# Tuning a minibinder against TfoX

The target is the putative competence protein TfoX from Actinomycetes: MSTNKDTVARILEQLEPLDVRARAMFGEYGLYCDEKVVGLICGDVLYVKPTEISAEFGSDADLAPPYPGAKEYYRVPEERFHDVDRLHAFIQRTADALPLPKKKPPKKAKPKVQK

The starting design is a 94-residue minibinder: HYSEEAKRRLISLVESMIKIYEKYETEEEIARQLRKLAKEHPKLFRIVAKFMKELDPHYKGEMTIEKAIKVIAEMPGPEALKVFKSKLTAKLNQ

In silico complex, binder last:
């Protein structure tokens, strides 16, 4: 299982102008918003981390592990991207609900796709 | 190709890497603890490093123990190691 770089680029484009980037993880990708890991892109599909706000955007039927042995995340297939306002709210409010990262990233902002 | 005991030990080493990553907050401290782990289990660590290269489509060149330590210590969170553990588990069970 792996994720195509073109899929990652399409997802990032749909999330403009949110402060998002993707980082490679052994053939899959981590999705960051406001420097928090809000989800994973595995097998060309976006998975969003569960938080206290997730039930406003997804249901138990969306819960699935993004890769074998993982905790369940909310699967968000590309057909849901047509509702741009809802997608952006889901991503941004997930980031808002997550704690600040322990490690600080470097201060300089760089290309949103690449790693 | 690996015995069941060897597979368990390889996965256990990756679990130790995840625990080190989660316990320590700086790249320098994580790297120091990973070097200790590599000194305690040099053959297993070298095998894990080879799989890190094999399972990373973007990595080029040889993955030495020191390069693997640097890659791990520079990760922004434990998510990449958890993805790696899952892919290694699947690879070992083929």

The site on TfoX centres on a loop, Phe26 and Gly27, between strands carrying Met25 and Glu28. The target's Val37 and Tyr67 add nonpolar surface, and several lysines add positive charge. All structures and outcomes here are computed, and none has been checked by experiment. Every mutation is in the binder, and each step starts from the running best.

1. Is Leu88Met a good idea or a bad one for binding? Leu88, in the binder's fifth helix, has no lasting contact with TfoX. Neither, really: predicted binding holds steady, and the starting design stays. Methionine finds no partner either, which probably explains why swapping these nonpolar side chains matters so little.

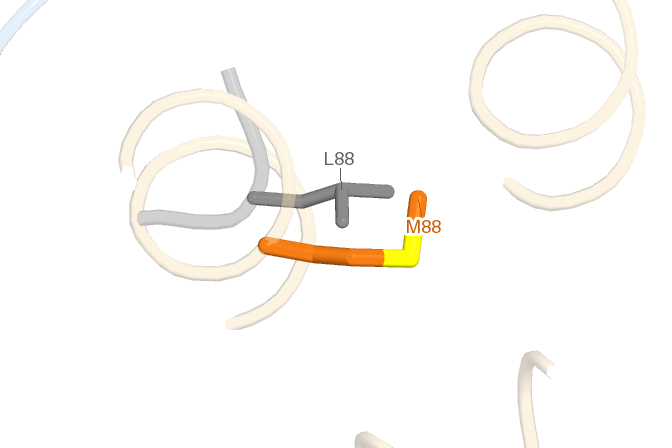
Leu88Met, with no target residue near enough to draw; close-ups show old side chains in gray, new ones in orange and target residues in blue. Throughout, dashed lines are the polar contacts of just the one model drawn; the text follows the consensus of the predictions, so the two can differ.

2. Does binding survive Glu79Ile/Phe84Leu intact? On the binder's fifth helix, Glu79 lies against target Met25 and Val37 and pairs with target Lys49, while Phe84 meets target Phe26. No, it is predicted to weaken, and the pair is dropped. Ile79 touches target Leu40 instead, and Leu84 still reaches Phe26. Losing the salt bridge, the aromatic ring or both could explain the decline.

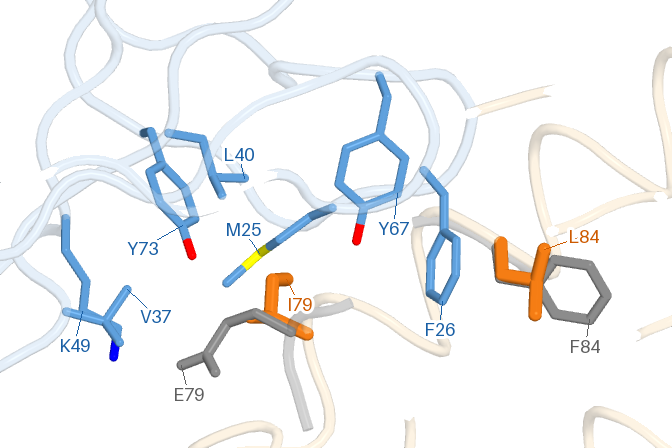
Glu79Ile/Phe84Leu among target Met25, Phe26, Val37, Leu40 and Lys49.

3. Does Pro76Tyr/Ser86Ile do anything to binding? The binder's loop residue Pro76 rests on target Arg23 and Tyr32, and its helical Ser86 touches target Tyr67 and hydrogen-bonds to the backbone of target Pro68. Yes, modelled binding falls sharply, so neither is kept. Both replacements keep those neighbours, but isoleucine cannot make the hydrogen bond, and binder Pro57 leaves the target loop. Removing a rigid proline may add to the cost.

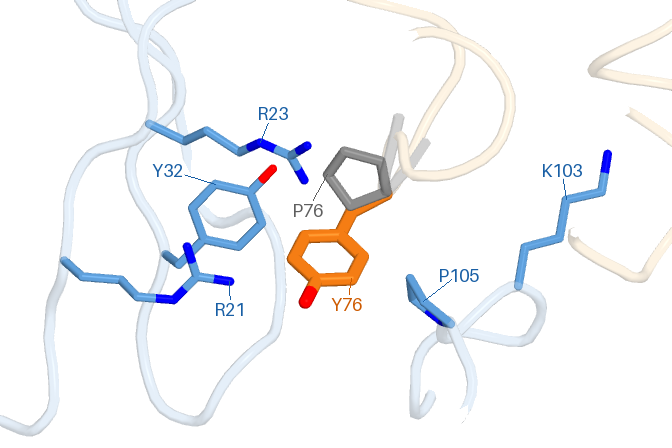
Pro76Tyr beside target Arg23 and Tyr32.

4. What does Asp56Gly/His58Glu do to affinity? In the binder loop after the third helix, Asp56 touches target Phe26 and His58 hydrogen-bonds to target Tyr29. It raises predicted affinity, making this the running best. Gly56 only grazes Phe26, but Glu58 contacts target Ala24 and hydrogen-bonds to the backbone of target Phe26 and Gly27. Binder Tyr59 replaces Pro57 against Phe26. A carboxylate suits backbone NH groups, though glycine's flexibility could also contribute.

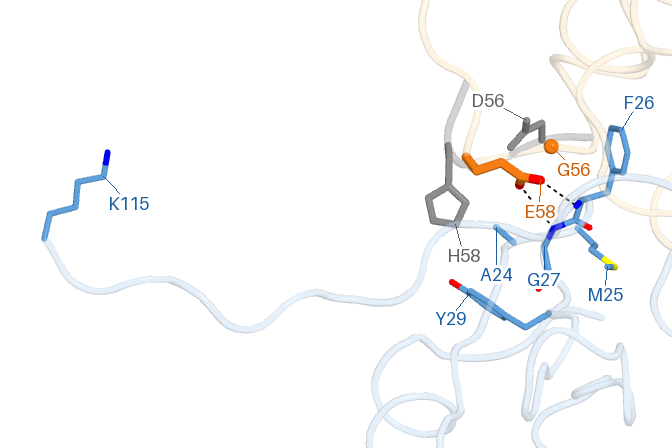
Asp56Gly/His58Glu with target Ala24, Phe26, Gly27 and Tyr29.

5. True or false: Gly56Asp/Phe84Leu would outperform the running best? Binder Gly56 brushes target Phe26, and Phe84 sits against that same ring. False: it is predicted to bind far worse and is set aside. Asp56 has no stable contact, while Leu84 stays on Phe26. Binder Glu58 gains a salt bridge to target Lys5 but loses its hold on Ala24 and Phe26. Phe84Leu is now shared by two weaker variants, which suggests the ring matters without isolating it.

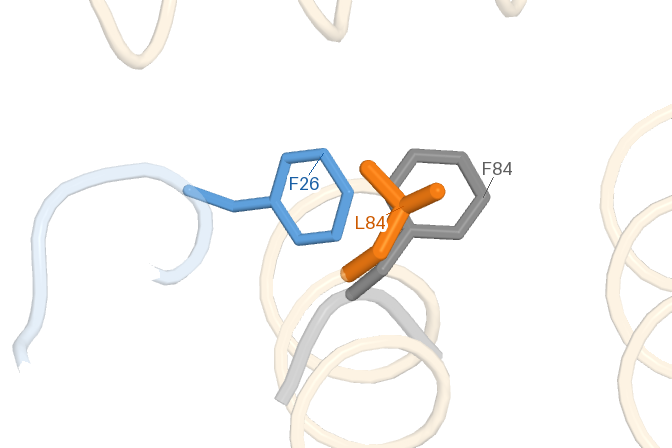
Phe84Leu next to target Phe26.

6. Ile30Gln/Glu79Phe: good idea or bad? Ile30, in the binder's second helix, touches target Lys103, and Glu79 contacts target Met25, Val37 and Lys49. Bad idea: computed binding drops, and the running best stands. Gln30 loses the contact. Phe79 covers target Met25, Val37 and Leu40 but cannot pair with Lys49. As in step 2, nonpolar packing seems a poor substitute for that charge, although Gln30 may share the blame.

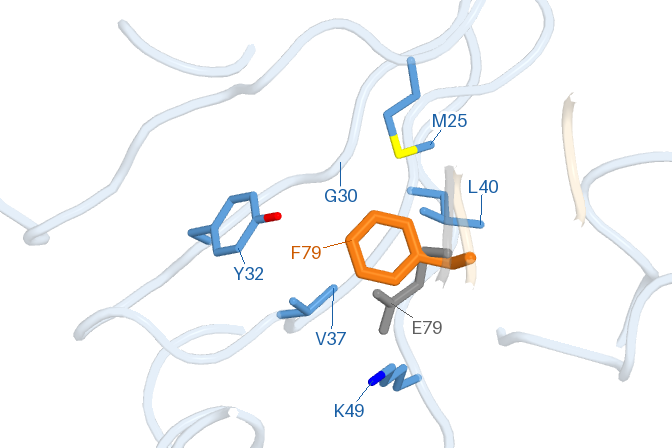
Glu79Phe among target Met25, Val37, Leu40 and Lys49.

7. Does binding come through Lys23Glu/Glu58His intact? Lys23, in the binder's first helix, has no regular partner on TfoX, while Glu58 touches target Ala24 and bonds to the target loop's backbone. No, it weakens in the prediction, and both are discarded. Glu23 makes no steady contact, and His58 keeps Ala24 but loses the hydrogen bonds. Together with step 4, this points toward glutamate at position 58.

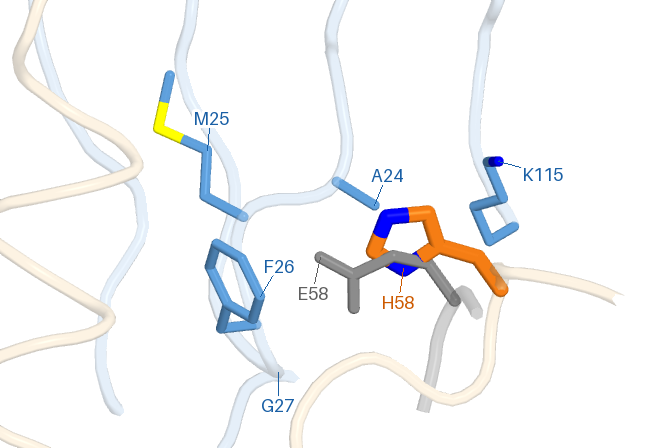
Glu58His near target Ala24, Phe26 and Gly27.

8. Does Lys23Trp/Pro57Tyr make any difference? Binder Lys23 is off the interface, and Pro57 rests against target Gly27. Yes, predicted binding is much weaker, so the pair goes no further. Trp23 finds no partner and Tyr57 merely skims target Phe26, while binder Glu58 and Tyr59 both lose their contact with Phe26. Proline may hold this loop in a shape its neighbours depend on.

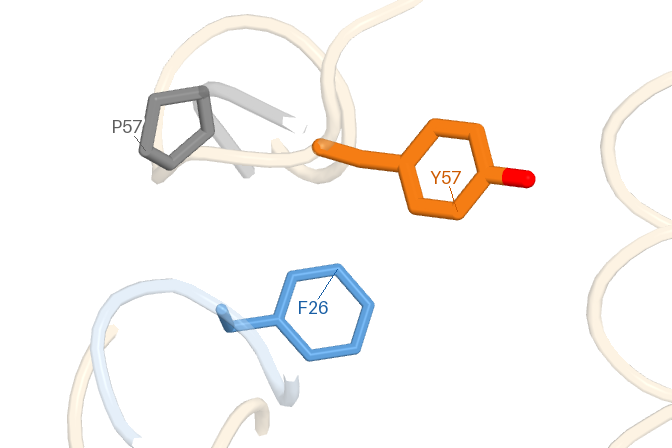
Pro57Tyr by target Phe26, with the old binder laid onto the new pose.

9. What does Leu44Asp/Lys50Arg/Gly56Asp do to affinity? Leu44 and Lys50, in the binder's third helix, make no lasting target contact, and Gly56 hardly reaches target Phe26. Predicted affinity rises, and all three are carried forward. Asp44 and Arg50 stay off the interface, but Asp56 and Pro57 settle against Phe26. Binder Glu58 trades target Ala24 and Phe26 for a salt bridge to Lys5, and binder Val83 gains target Glu28. Better loop packing may help, but Asp56 also appears in step 5, and the contacts cannot say which mutation is responsible.

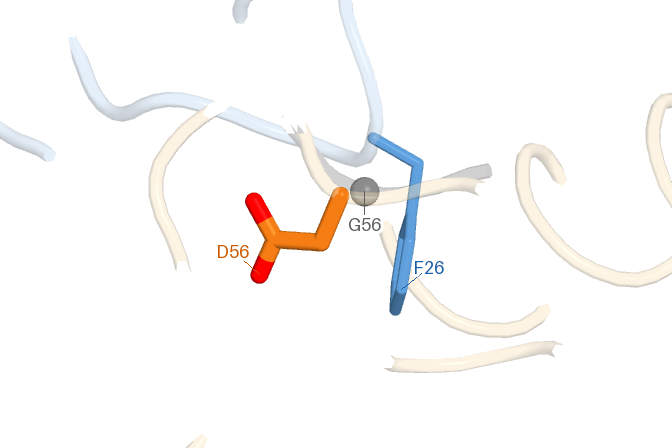
Gly56Asp beside target Phe26.

10. True or false: Leu55Val/Ala80Lys would beat the running best? Leu55, in the binder's third helix, grazes target Phe26 and Gly27, while Ala80, in the fifth, sits against target Met25 and Phe26. False: it is expected to bind less well and is not kept. Val55 loses contact, and the binder adopts a different pose, with Lys80 reaching target Met1, Phe26 and Tyr67 and pairing with Glu28. Lysine probably cannot fit where alanine does.

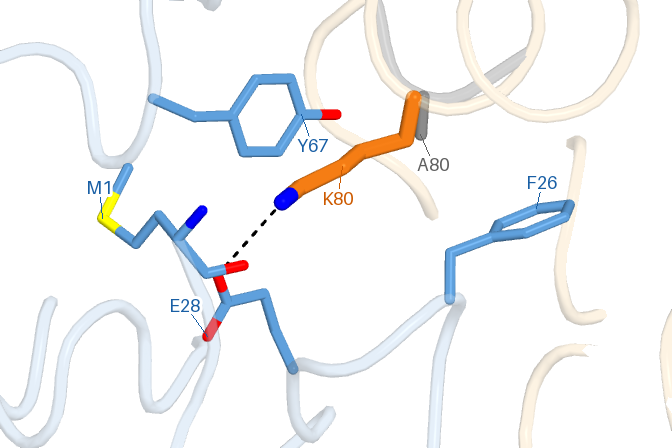
Ala80Lys with target Met1, Phe26, Glu28 and Tyr67, the old binder laid onto the new pose.

11. Is Val83Phe a good move or a bad one? Val83, on the binder's fifth helix, touches target Glu28 and Tyr67. A bad one: predicted binding drops, so valine stays. The ring adds target Met25 and Phe26, but binder Glu79 loses Met25, and binder Lys87 loses its hydrogen bond to target Met1 and its packing against Glu28. The extra bulk appears to displace useful neighbours.

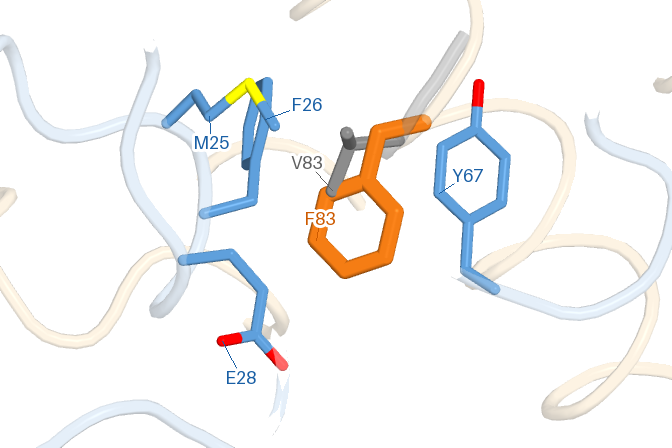
Val83Phe among target Met25, Phe26, Glu28 and Tyr67.

12. Does binding survive Tyr21Leu? Tyr21, in the binder's first helix, by now makes only glancing contact with target Lys102. Yes, and it is predicted to improve, giving a new running best. Leu21 has no steady contact itself, but binder Glu25 meets target Lys102, Met75 forms a backbone hydrogen bond to target Lys103, and Val83 reaches target Met25. The smaller side chain may let the target's lysine-rich tail lie closer.

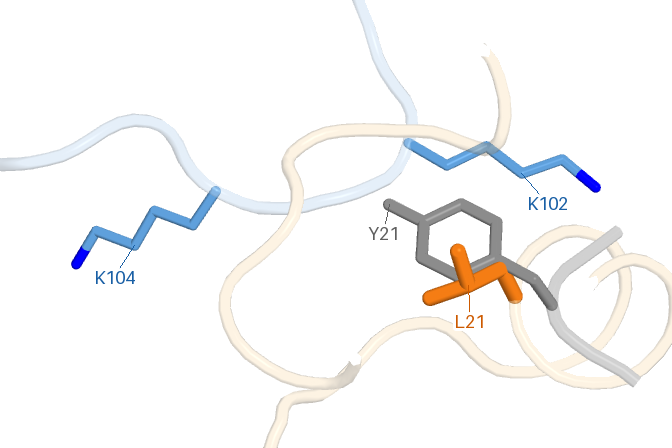
Tyr21Leu near target Lys102 and Lys104.

13. Does Asp56Val/Glu58Tyr/Ala80Leu affect binding at all? Binder Asp56 touches target Phe26, Glu58 engages target Lys5 and Lys115, and Ala80 lies against target Met25 and Phe26. Yes, computed binding weakens greatly, and none is retained. The pose shifts: Val56 keeps Phe26, Tyr58 loses both lysines, and Leu80 holds only Met25. The lost salt bridge and crowding at position 80 are both plausible causes.

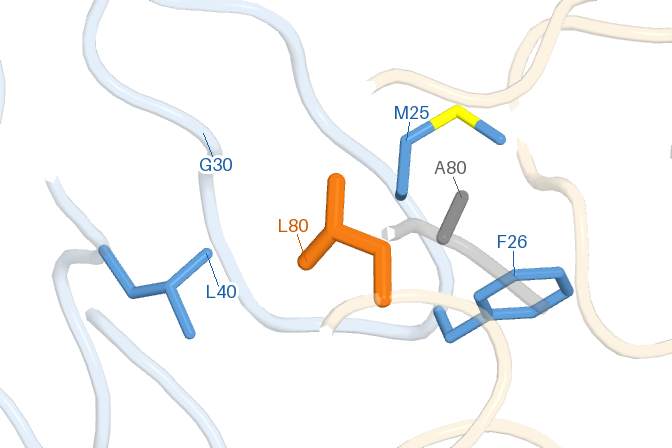
Ala80Leu with target Met25, Phe26, Gly30 and Leu40.

14. What happens to affinity with Glu25Trp/Ala80Met? Glu25, in a binder loop, leans on target Lys102, and Ala80 is tucked against target Met25 and Phe26. Predicted affinity falls steeply, leaving the running best unchanged. Trp25 keeps Lys102, but Met80 leaves Phe26 and contacts target Met25, Glu28 and Tyr29 in a shifted pose. Every larger residue tried at 80 comes with a moved binder, suggesting there is little room.

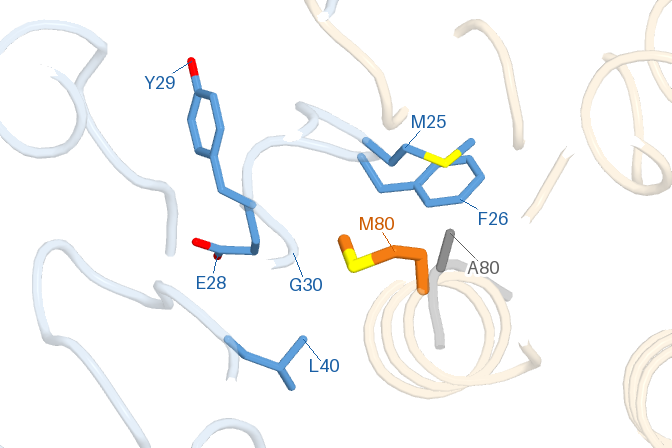
Ala80Met among target Met25, Phe26, Glu28 and Tyr29.

15. True or false: Leu55Tyr/Ser86Asn would outdo the running best? Binder Leu55 skims the target loop, while Ser86 touches target Tyr67 and bonds to the Pro68 backbone. False: modelled binding is far worse, and the pair is dropped. Tyr55 reaches target Phe26, but binder Pro57 loses Phe26 and Gly27. Asn86 keeps Tyr67 without the hydrogen bond. Echoing step 3, serine's short hydroxyl may be hard to replace, though tyrosine could also crowd the loop.

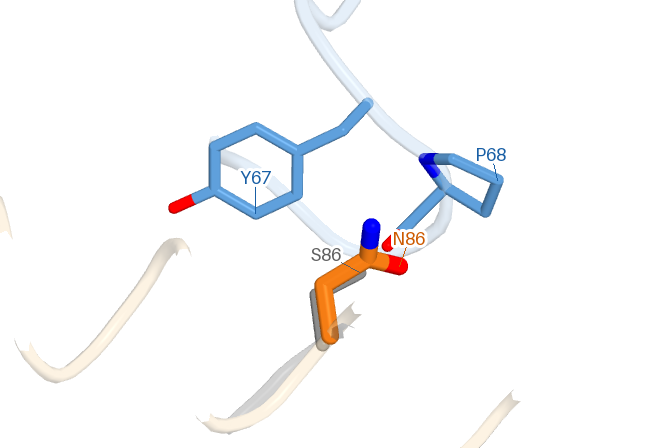
Ser86Asn beside target Tyr67 and Pro68.

16. Glu25Asp: good idea or bad? The binder's Glu25 lies against target Lys102. Neither: predicted binding is about the same, and glutamate stays. Asp25 keeps the contact, so this loop position seems to tolerate a shorter acid.

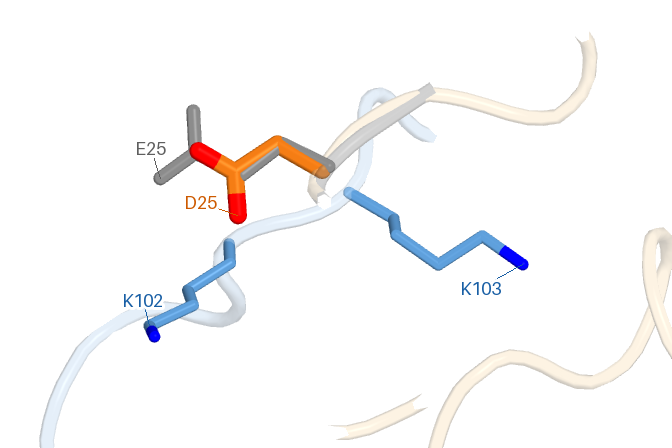
Glu25Asp near target Lys102 and Lys103.

The best design overall comes from step 12 and is predicted to bind far better than the start, with a confidently modelled interface. It carries Tyr21Leu/Leu44Asp/Lys50Arg/His58Glu, position 56 having returned to aspartate.

Its sequence is: HYSEEAKRRLISLVESMIKILEKYETEEEIARQLRKLAKEHPKDFRIVARFMKELDPEYKGEMTIEKAIKVIAEMPGPEALKVFKSKLTAKLNQ

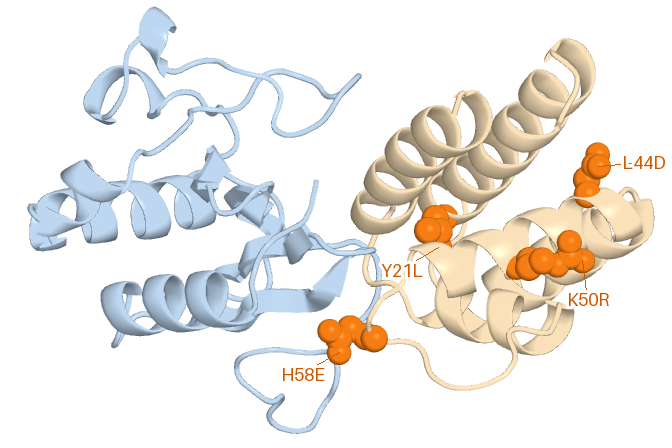
The final complex, with the target pale blue, the binder pale orange and side chains that differ from the start as orange spheres.

The predictions favor a binder that surrounds target Phe26, here using Met52, Asp56, Pro57, Met75, Ala80 and Phe84. Along the binder's fifth helix, they favor an acid at 79 for target Lys49, a tiny residue at 80, a compact nonpolar one at 83, an aromatic ring at 84 and serine at 86 for the backbone of target Pro68. Binder Lys87, never varied, pairs with target Glu28.

Elsewhere on the binder, the better models keep prolines at 57 and 76, glutamate at 58 near target Lys5, and leucine rather than tyrosine at 21. Many of these preferences are inferred from combined mutations, while those at 21 and 83 are tested alone. The predictions argue against adding bulk at 80 or 83, and against trading the salt bridges and hydrogen bonds at 58, 79 and 86 for more nonpolar surface.